# Reading a nanobody interface with a DUF7716 protein

The target is a DUF7716 domain-containing protein from Paracoccus siganidrum, possibly just one domain of it. Its site combines acidic loops, a short strand and helical surfaces bearing aromatic side chains.

Target sequence: MMTLRKALDQFEDLTWSDAIFIDRRQPINMDTVCLIHDPDDVEDEKVDLPDVAIELGFDYLMDVQSLQSICLNMREQMPDAKVEDIFRAFLFYLKNDAFIVIQ

Starting nanobody: QVQLQESGGGLVQAGGSLRLSCAASGRTFSRMRVGWFRQAPGKEREFVATISHFNDVTYYTDSVKGRFTISRDNAKNTVYLQMNSLKPDDTAVYYCAAGPHASGNYSPSGGYDYWGQGTQVTVSS

Predicted structure:
């Protein structure tokens, strides 16, 4: 597991076939704990969650490919984007189901 | 693998209502953006409505805004399209589509990996 800050800062190093799971009972910020795990590692297809996610009370957030697309889109618009800027793009995507547009 | 099945289409008079359902088998919709699209004869398939996988964010094409409502029931693994105040121009085959990818746009060509067979909606004047 890692923080959302680390996942966004090192998004290129994440395994593209993994997914991100979080505790949706908590507010989302840069300290949010992320489980990054194979979303197909499931014992019961009707539950459709890895056992570790169930034990933590974590729910599916998005696949790694989606996270990487958000981060790349922001970096293409703002080549000097810092992790705080990428976090803003990430929150925008969650709220709007769309990529942020700068300017 | 996800299989999608639409239902609820039919013939209705202008001003009437229909409720379309999209049921998934296999994996749940809880991970997926789900959209409704439609295709009238001789026209390209067009976007109607979408609901996000996170926080149920919804979008509608302008011609259906205020008349159609998309909703999701994850417990039933089903997405609905409530269609009110139907017009003859709403006549089309309606398709349900789902996908996990961030597309950045509501393009019919992007972000949807799975498609249903379609259900016919015919609105008579």
């Amino acid at each position: 597991m890692m923080t959302l800050r680390k996942a966004l800062d090192q998004f290129e190093d994440l395994t593209w076939s993994d997914a991100i799971f979080i505790d949706r009972r908590q507010p989302i910020n840069m300290d949010t704990v992320c489980l990054i795990h194979d979303p197909d590692d499931v014992e019961d297809e009707k539950v459709d969650l890895p056992d570790v996610a169930i034990e933590l009370g974590f729910d599916y957030l998005m696949d790694v490919q989606s996270l990487q697309s958000i981060c790349l889109n922001m970096r293409e618009q703002m080549p000097d984007a810092k992790v705080e800027d990428i976090f803003r793009a990430f929150l925008f995507y969650l709220k709007n189901d769309a990529f942020i547009v700068i300017q | 693998q996800v299989q999608l099945q639409e239902s609820g289409g039919g013939l209705v008079q202008a001003g009437g209502s229909l409720r379309l359902s999209c049921a998934a088998s296999g994996r749940t919709f809880s991970r997926m953006r789900v959209g409704w699209f439609r295709q009238a004869p001789g026209k390209e398939r067009e976007f109607v409505a979408t609901i996000s996988h996170f926080n149920d964010v919804t979008y509608y094409t302008d011609s259906v805004k205020g008349r159609f409502t998309i909703s999701r029931d994850n417990a039933k693994n089903t997405v609905y399209l409530q269609m009110n105040s139907l017009k003859p121009d709403d006549t089309a085959v309606y398709y349900c589509a789902a996908g996990p990818h961030a597309s950045g746009n509501y393009s019919p060509s992007g972000g949807y990996d799975y498609w249903g067979q379609g259900t016919q909606v015919t609105v008579s004047s």

All structures and binding effects here are computed predictions, not measurements. Numbering runs sequentially along each chain, without an antibody scheme. Each step mutates the reference, the best design so far.

## Step 1: S103→L

Binder S103, in CDR3, has no stable target contact. Can you tell whether leucine improves or worsens predicted binding?

Result: Neither; it looks neutral. Leucine finds no lasting partner either, and the reference stands.

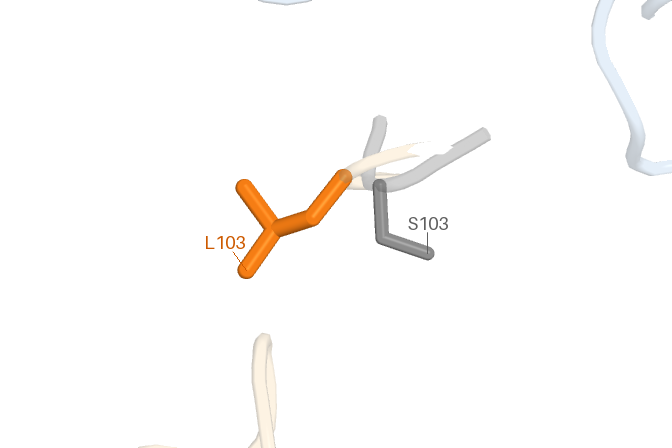
S103→L, with no target residue near enough to draw; close-ups show old side chains gray, new ones orange and target residues blue. Only one of the repeated predictions is pictured each time, with dashes for its possible hydrogen bonds; the description keeps to bonds found in a majority of the models.

## Step 2: R27→N

In CDR1, R27 forms salt bridges with target D40 and D48 and hydrogen-bonds to the P39 backbone. Is asparagine predicted to strengthen or weaken binding?

Result: Predicted to weaken it greatly, leaving no reliable pose. A short, neutral amide probably cannot replace arginine among these carboxylates.

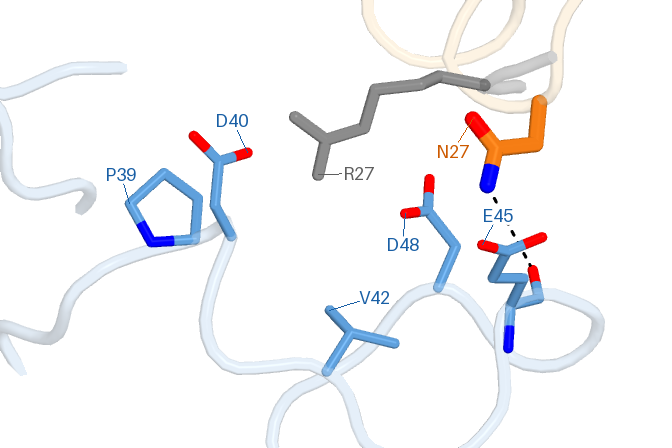
R27→N beside target P39, D40, E45 and D48.

## Step 3: S52→V

In CDR2, S52 rests against target D97. Will valine let the modelled binder engage more strongly?

Result: No, far less strongly, and its placement becomes uncertain. A branched, nonpolar group may crowd the aspartate.

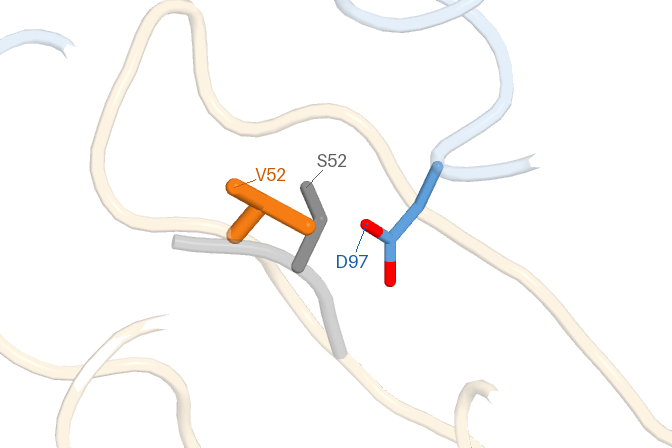
S52→V beside target D97.

## Step 4: R33→V/N55→P/G104→S

CDR1's R33 holds target D97 through a salt bridge and a backbone hydrogen bond. CDR2's N55 grazes target L94, and CDR3's G104 grazes target A98 and F99. Does this trio cost any predicted binding?

Result: Yes, a great deal, with no dependable pose. Losing the charge pair or constraining CDR2 with proline could matter, but the effects cannot be separated.

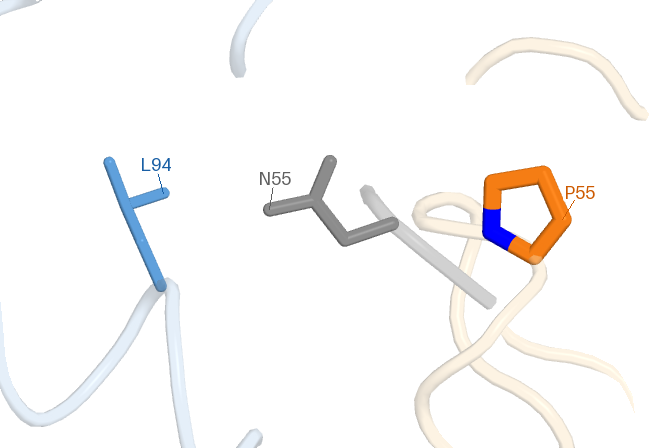
N55→P, overlaid on the reference pose, beside target L94.

## Step 5: N55→S

Binder N55 only brushes target L94. Does serine alone improve or worsen predicted binding?

Result: It worsens it sharply, and the pose is unresolved. So faint a contact does not explain this; asparagine may support the loop's shape.

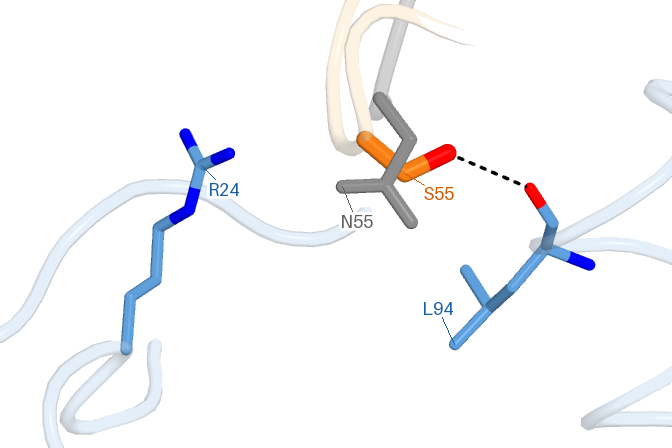
N55→S near target R24 and L94.

## Step 6: R31→N

CDR1's R31 pairs with target D48, hydrogen-bonds to the P39 and D48 backbones, and lies against P39 and Y60. Should we expect asparagine to strengthen or weaken binding?

Result: It is predicted to weaken it severely, with no trustworthy placement. Asparagine likely lacks both the charge for D48 and the nonpolar surface for Y60.

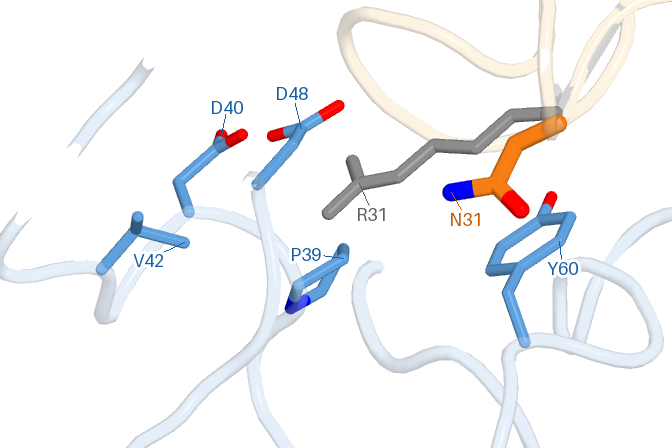
R31→N, overlaid on the reference pose, near target P39, D48 and Y60.

## Step 7: T28→R/S52→G/S103→L

CDR1's T28 hydrogen-bonds to target D48, S52 leans on target D97, and S103 has no steady partner. Will these mutations together give stronger predicted engagement?

Result: Yes, stronger, and all three enter the reference. R28 forms salt bridges with target D40 and D48 and bonds to the P39 backbone. G52 scarcely meets D97, and L103 remains unengaged.

Elsewhere, binder R27 reaches target E45, N55 bonds to the L94 backbone and H101 meets Q65. Binder R31 loses its bond to P39, and H53 leaves Y60 and L61. Extra positive charge at the acidic patch is a plausible cause, but only leucine, neutral in step 1, has been tried alone.

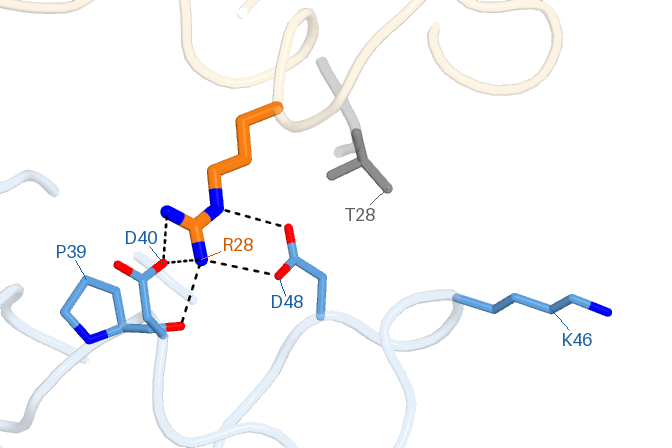
T28→R among target P39, D40, K46 and D48.

## Step 8: G52→D

Binder G52 lightly contacts target D97. Does aspartate cost us predicted binding?

Result: Yes, heavily, and no convincing pose emerges. Like charges may repel, and the valine result suggests that space is also tight.

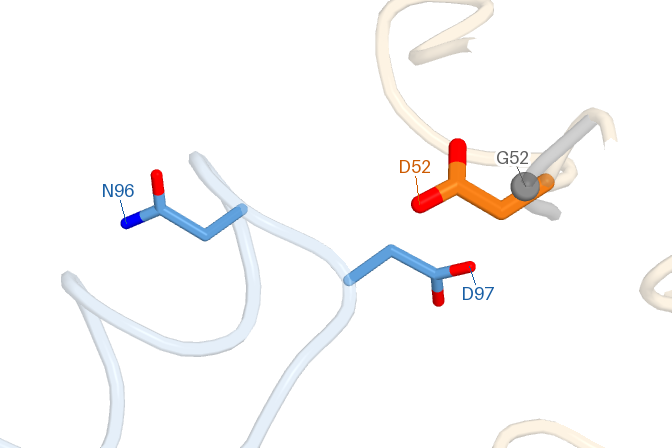
G52→D, overlaid on the reference pose, beside target N96 and D97.

## Step 9: G104→E

Binder G104 skims target F99. Is glutamate better or worse for predicted binding?

Result: Worse, so glycine stays. E104 does settle against F99, and binder R27 regains its salt bridge to target D40. These gains do not explain the decline; a carboxylate may be unwelcome on this acidic target.

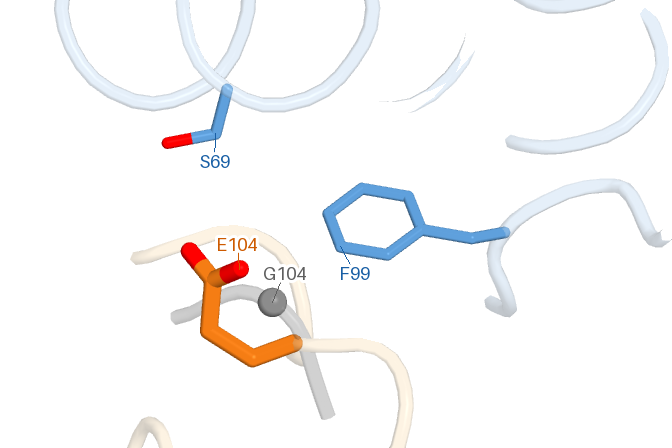
G104→E beside target S69 and F99.

## Step 10: R28→W

Binder R28 engages target D40, D48 and the P39 backbone. Is tryptophan predicted to strengthen or weaken binding?

Result: To weaken it greatly, with the pose left in doubt. A bulky, neutral ring cannot form salt bridges and may fit poorly here.

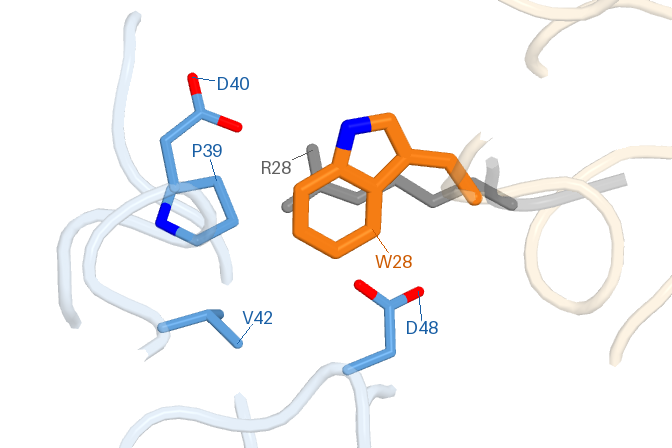
R28→W near target P39, D40 and D48.

## Step 11: R27→A/H53→R/N105→R

Binder R27 now pairs with target E45 and D48. CDR2's H53 brushes target Y93 and D97, and CDR3's N105 brushes target F99. Will this combination engage more strongly in the model?

Result: No, much less strongly, without a settled pose. Losing R27 is a suspect, given step 2, though either new arginine could contribute.

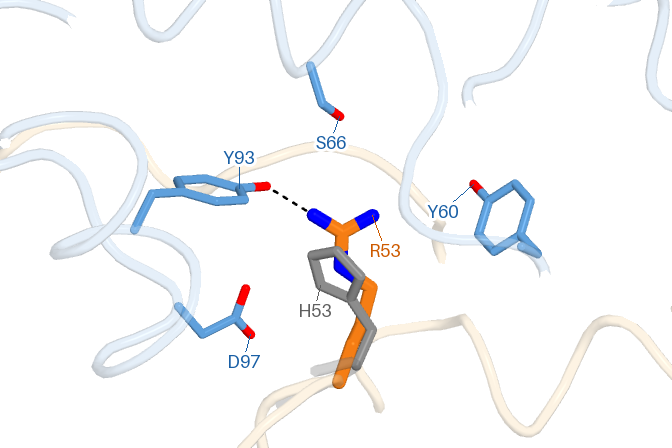
H53→R among target Y60, S66, Y93 and D97.

## Step 12: R31→V

Binder R31 bonds to target D48 through charge and backbone, and rests on Y60. Does valine cost any predicted binding?

Result: Yes, binding is lost. V31 keeps Y60 but releases D48. Binder R27 shifts from target E45 and D48 to P39 and D40, while R28 loses its P39 bond. The retained nonpolar contact may be why valine keeps a pose where asparagine, on an earlier reference, does not.

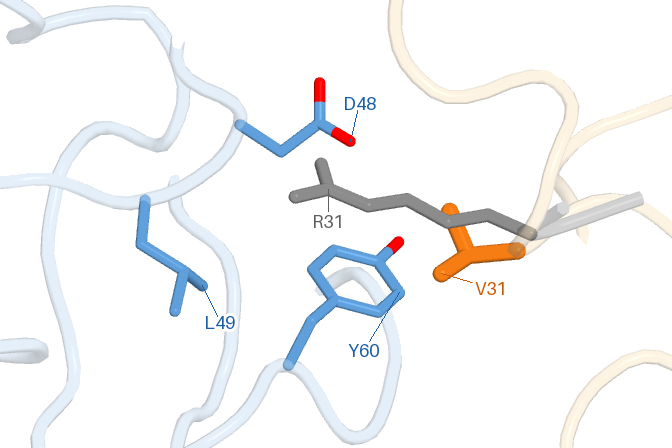
R31→V beside target D48, L49 and Y60.

## Step 13: V57→Y

CDR2's V57 nestles against target N96 and D97. Can you tell whether tyrosine improves or worsens predicted binding?

Result: It worsens it markedly, and the binder cannot be placed reliably. The ring is probably too large for this close approach.

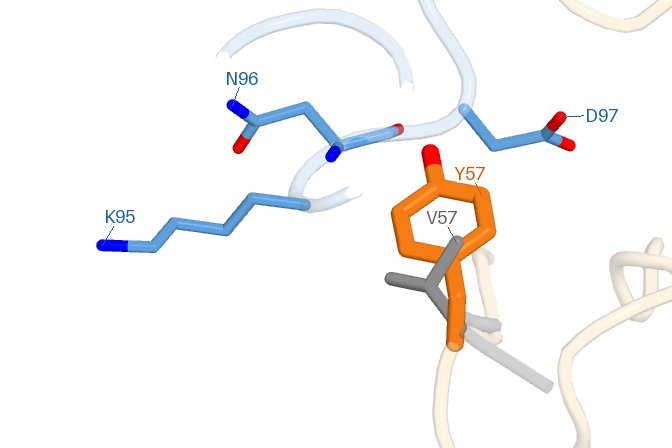
V57→Y, overlaid on the reference pose, beside target K95, N96 and D97.

## Step 14: H53→R/N55→E/Y59→T

In CDR2, H53 grazes target Y93 and D97, while N55 and Y59 hydrogen-bond to the backbones of target L94 and N96, respectively. Is this variant predicted to bind more or less strongly?

Result: Far less strongly, with no credible pose. Both hydrogen bonds are at risk, and glutamate adds negative charge near D97, but no single mutation can be blamed.

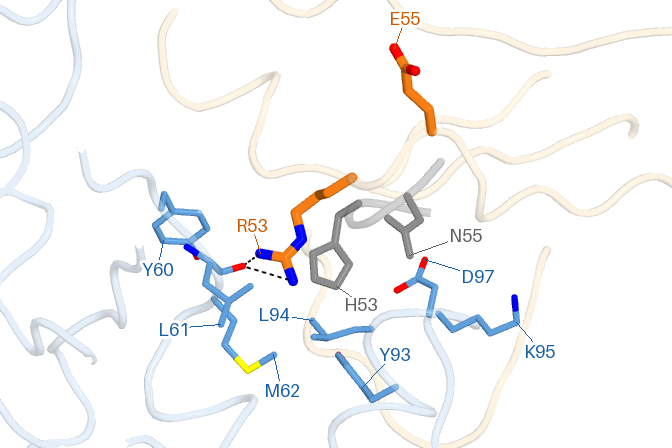
H53→R/N55→E near target Y60, Y93, L94, K95 and D97.

## Step 15: D56→G

CDR2's D56 holds no lasting target contact. Will glycine let the modelled binder engage more strongly?

Result: Yes, and this becomes the reference. The backbones of binder H53, F54, N55 and G56 now hydrogen-bond to target D97. In exchange, binder R33 loses its D97 salt bridge, F54 leaves L61, and N55 releases L94. Removing a negative charge and freeing the turn probably lets the loop cradle the aspartate.

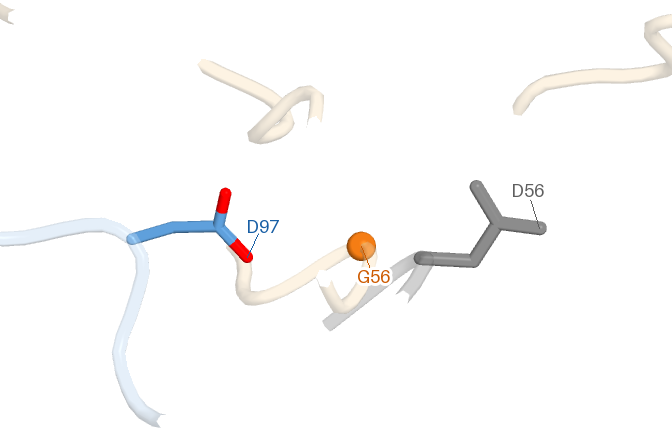
D56→G beside target D97.

## Step 16: S109→G

CDR3's S109 has no stable target partner. Does glycine cost us predicted binding?

Result: Yes, a large amount, although G109 has no partner either. Binder H53 loses its bond to target D97, F54 trades M62 and Y93 for R24, N55 returns to L94, and R28 settles against P39. The effect seems indirect, perhaps through a loosened CDR3.

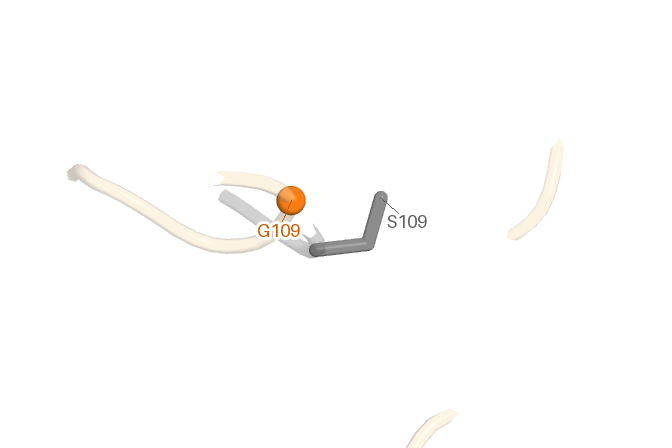
S109→G, with no target residue close enough to draw.

## Step 17: Y59→F

Binder Y59 hydrogen-bonds to the target N96 backbone and lies against A98. Does phenylalanine improve or worsen predicted binding?

Result: It worsens it, so tyrosine stays. F59 keeps neither contact, although binder F54 regains target L61 and N55 regains L94. The hydroxyl likely anchors the ring.

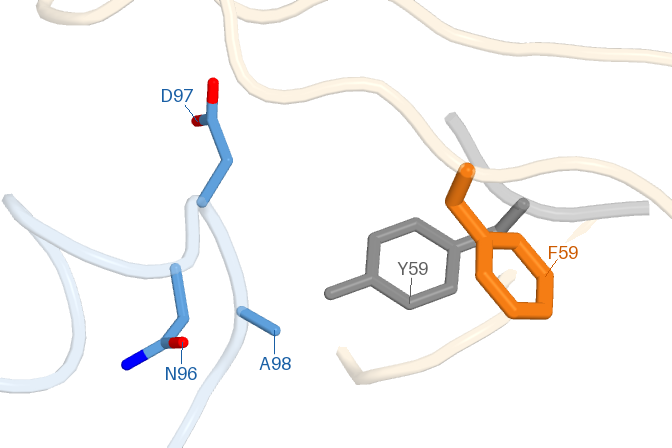
Y59→F beside target N96, D97 and A98.

## Step 18: G99→T

Binder G99, in CDR3, makes no steady target contact. Is threonine predicted to strengthen or weaken binding?

Result: Predicted to strengthen it, and the reference takes it on. T99 also lacks a target partner, so contacts offer no explanation; it may steady CDR3.

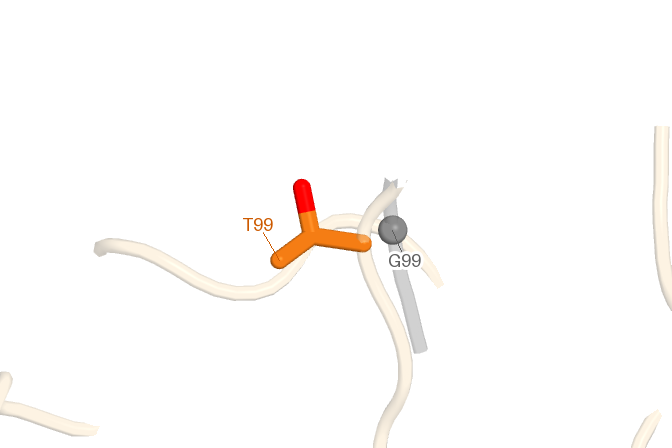
G99→T, with no target residue within drawing range.

## What this target wants

The best design carries T28→R/S52→G/D56→G/G99→T/S103→L. It is predicted to bind far better than the start, with a confidently modelled interface.

Final nanobody: QVQLQESGGGLVQAGGSLRLSCAASGRRFSRMRVGWFRQAPGKEREFVATIGHFNGVTYYTDSVKGRFTISRDNAKNTVYLQMNSLKPDDTAVYYCAATPHALGNYSPSGGYDYWGQGTQVTVSS

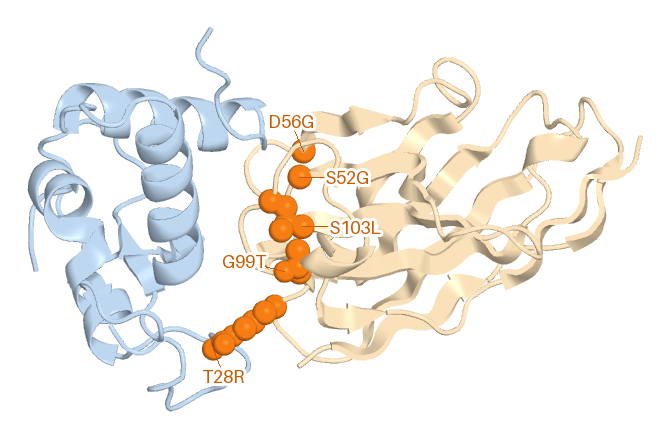
The final complex, with the target pale blue, the binder pale orange and mutated side chains as orange spheres.

In CDR1, the predictions favor arginines at 27, 28 and 31, facing target D40, E45 and D48, with R31 also covering Y60. Binder R33 hydrogen-bonds to target Y93 and the D97 backbone.

In CDR2, they favor a backbone wrapped around target D97, with glycines at 52 and 56, asparagine at 55 and compact valine at 57. Binder F54 supplies an aromatic ring against target M62, Y93 and L94, and Y59 offers its hydroxyl to the N96 backbone.

In CDR3, small A102 sits among target S66, I70, Y93 and F99. Binder H101 bonds to target D63, while the P100 and L103 backbones bond to S66 and Y93. Binder T99 and S109 are favored without directly contacting the target.

The predictions argue against removing the CDR1 arginines, placing acids at 52, 56 or 104, adding bulk at 52 or 57, or assuming that a residue without contacts is free to change.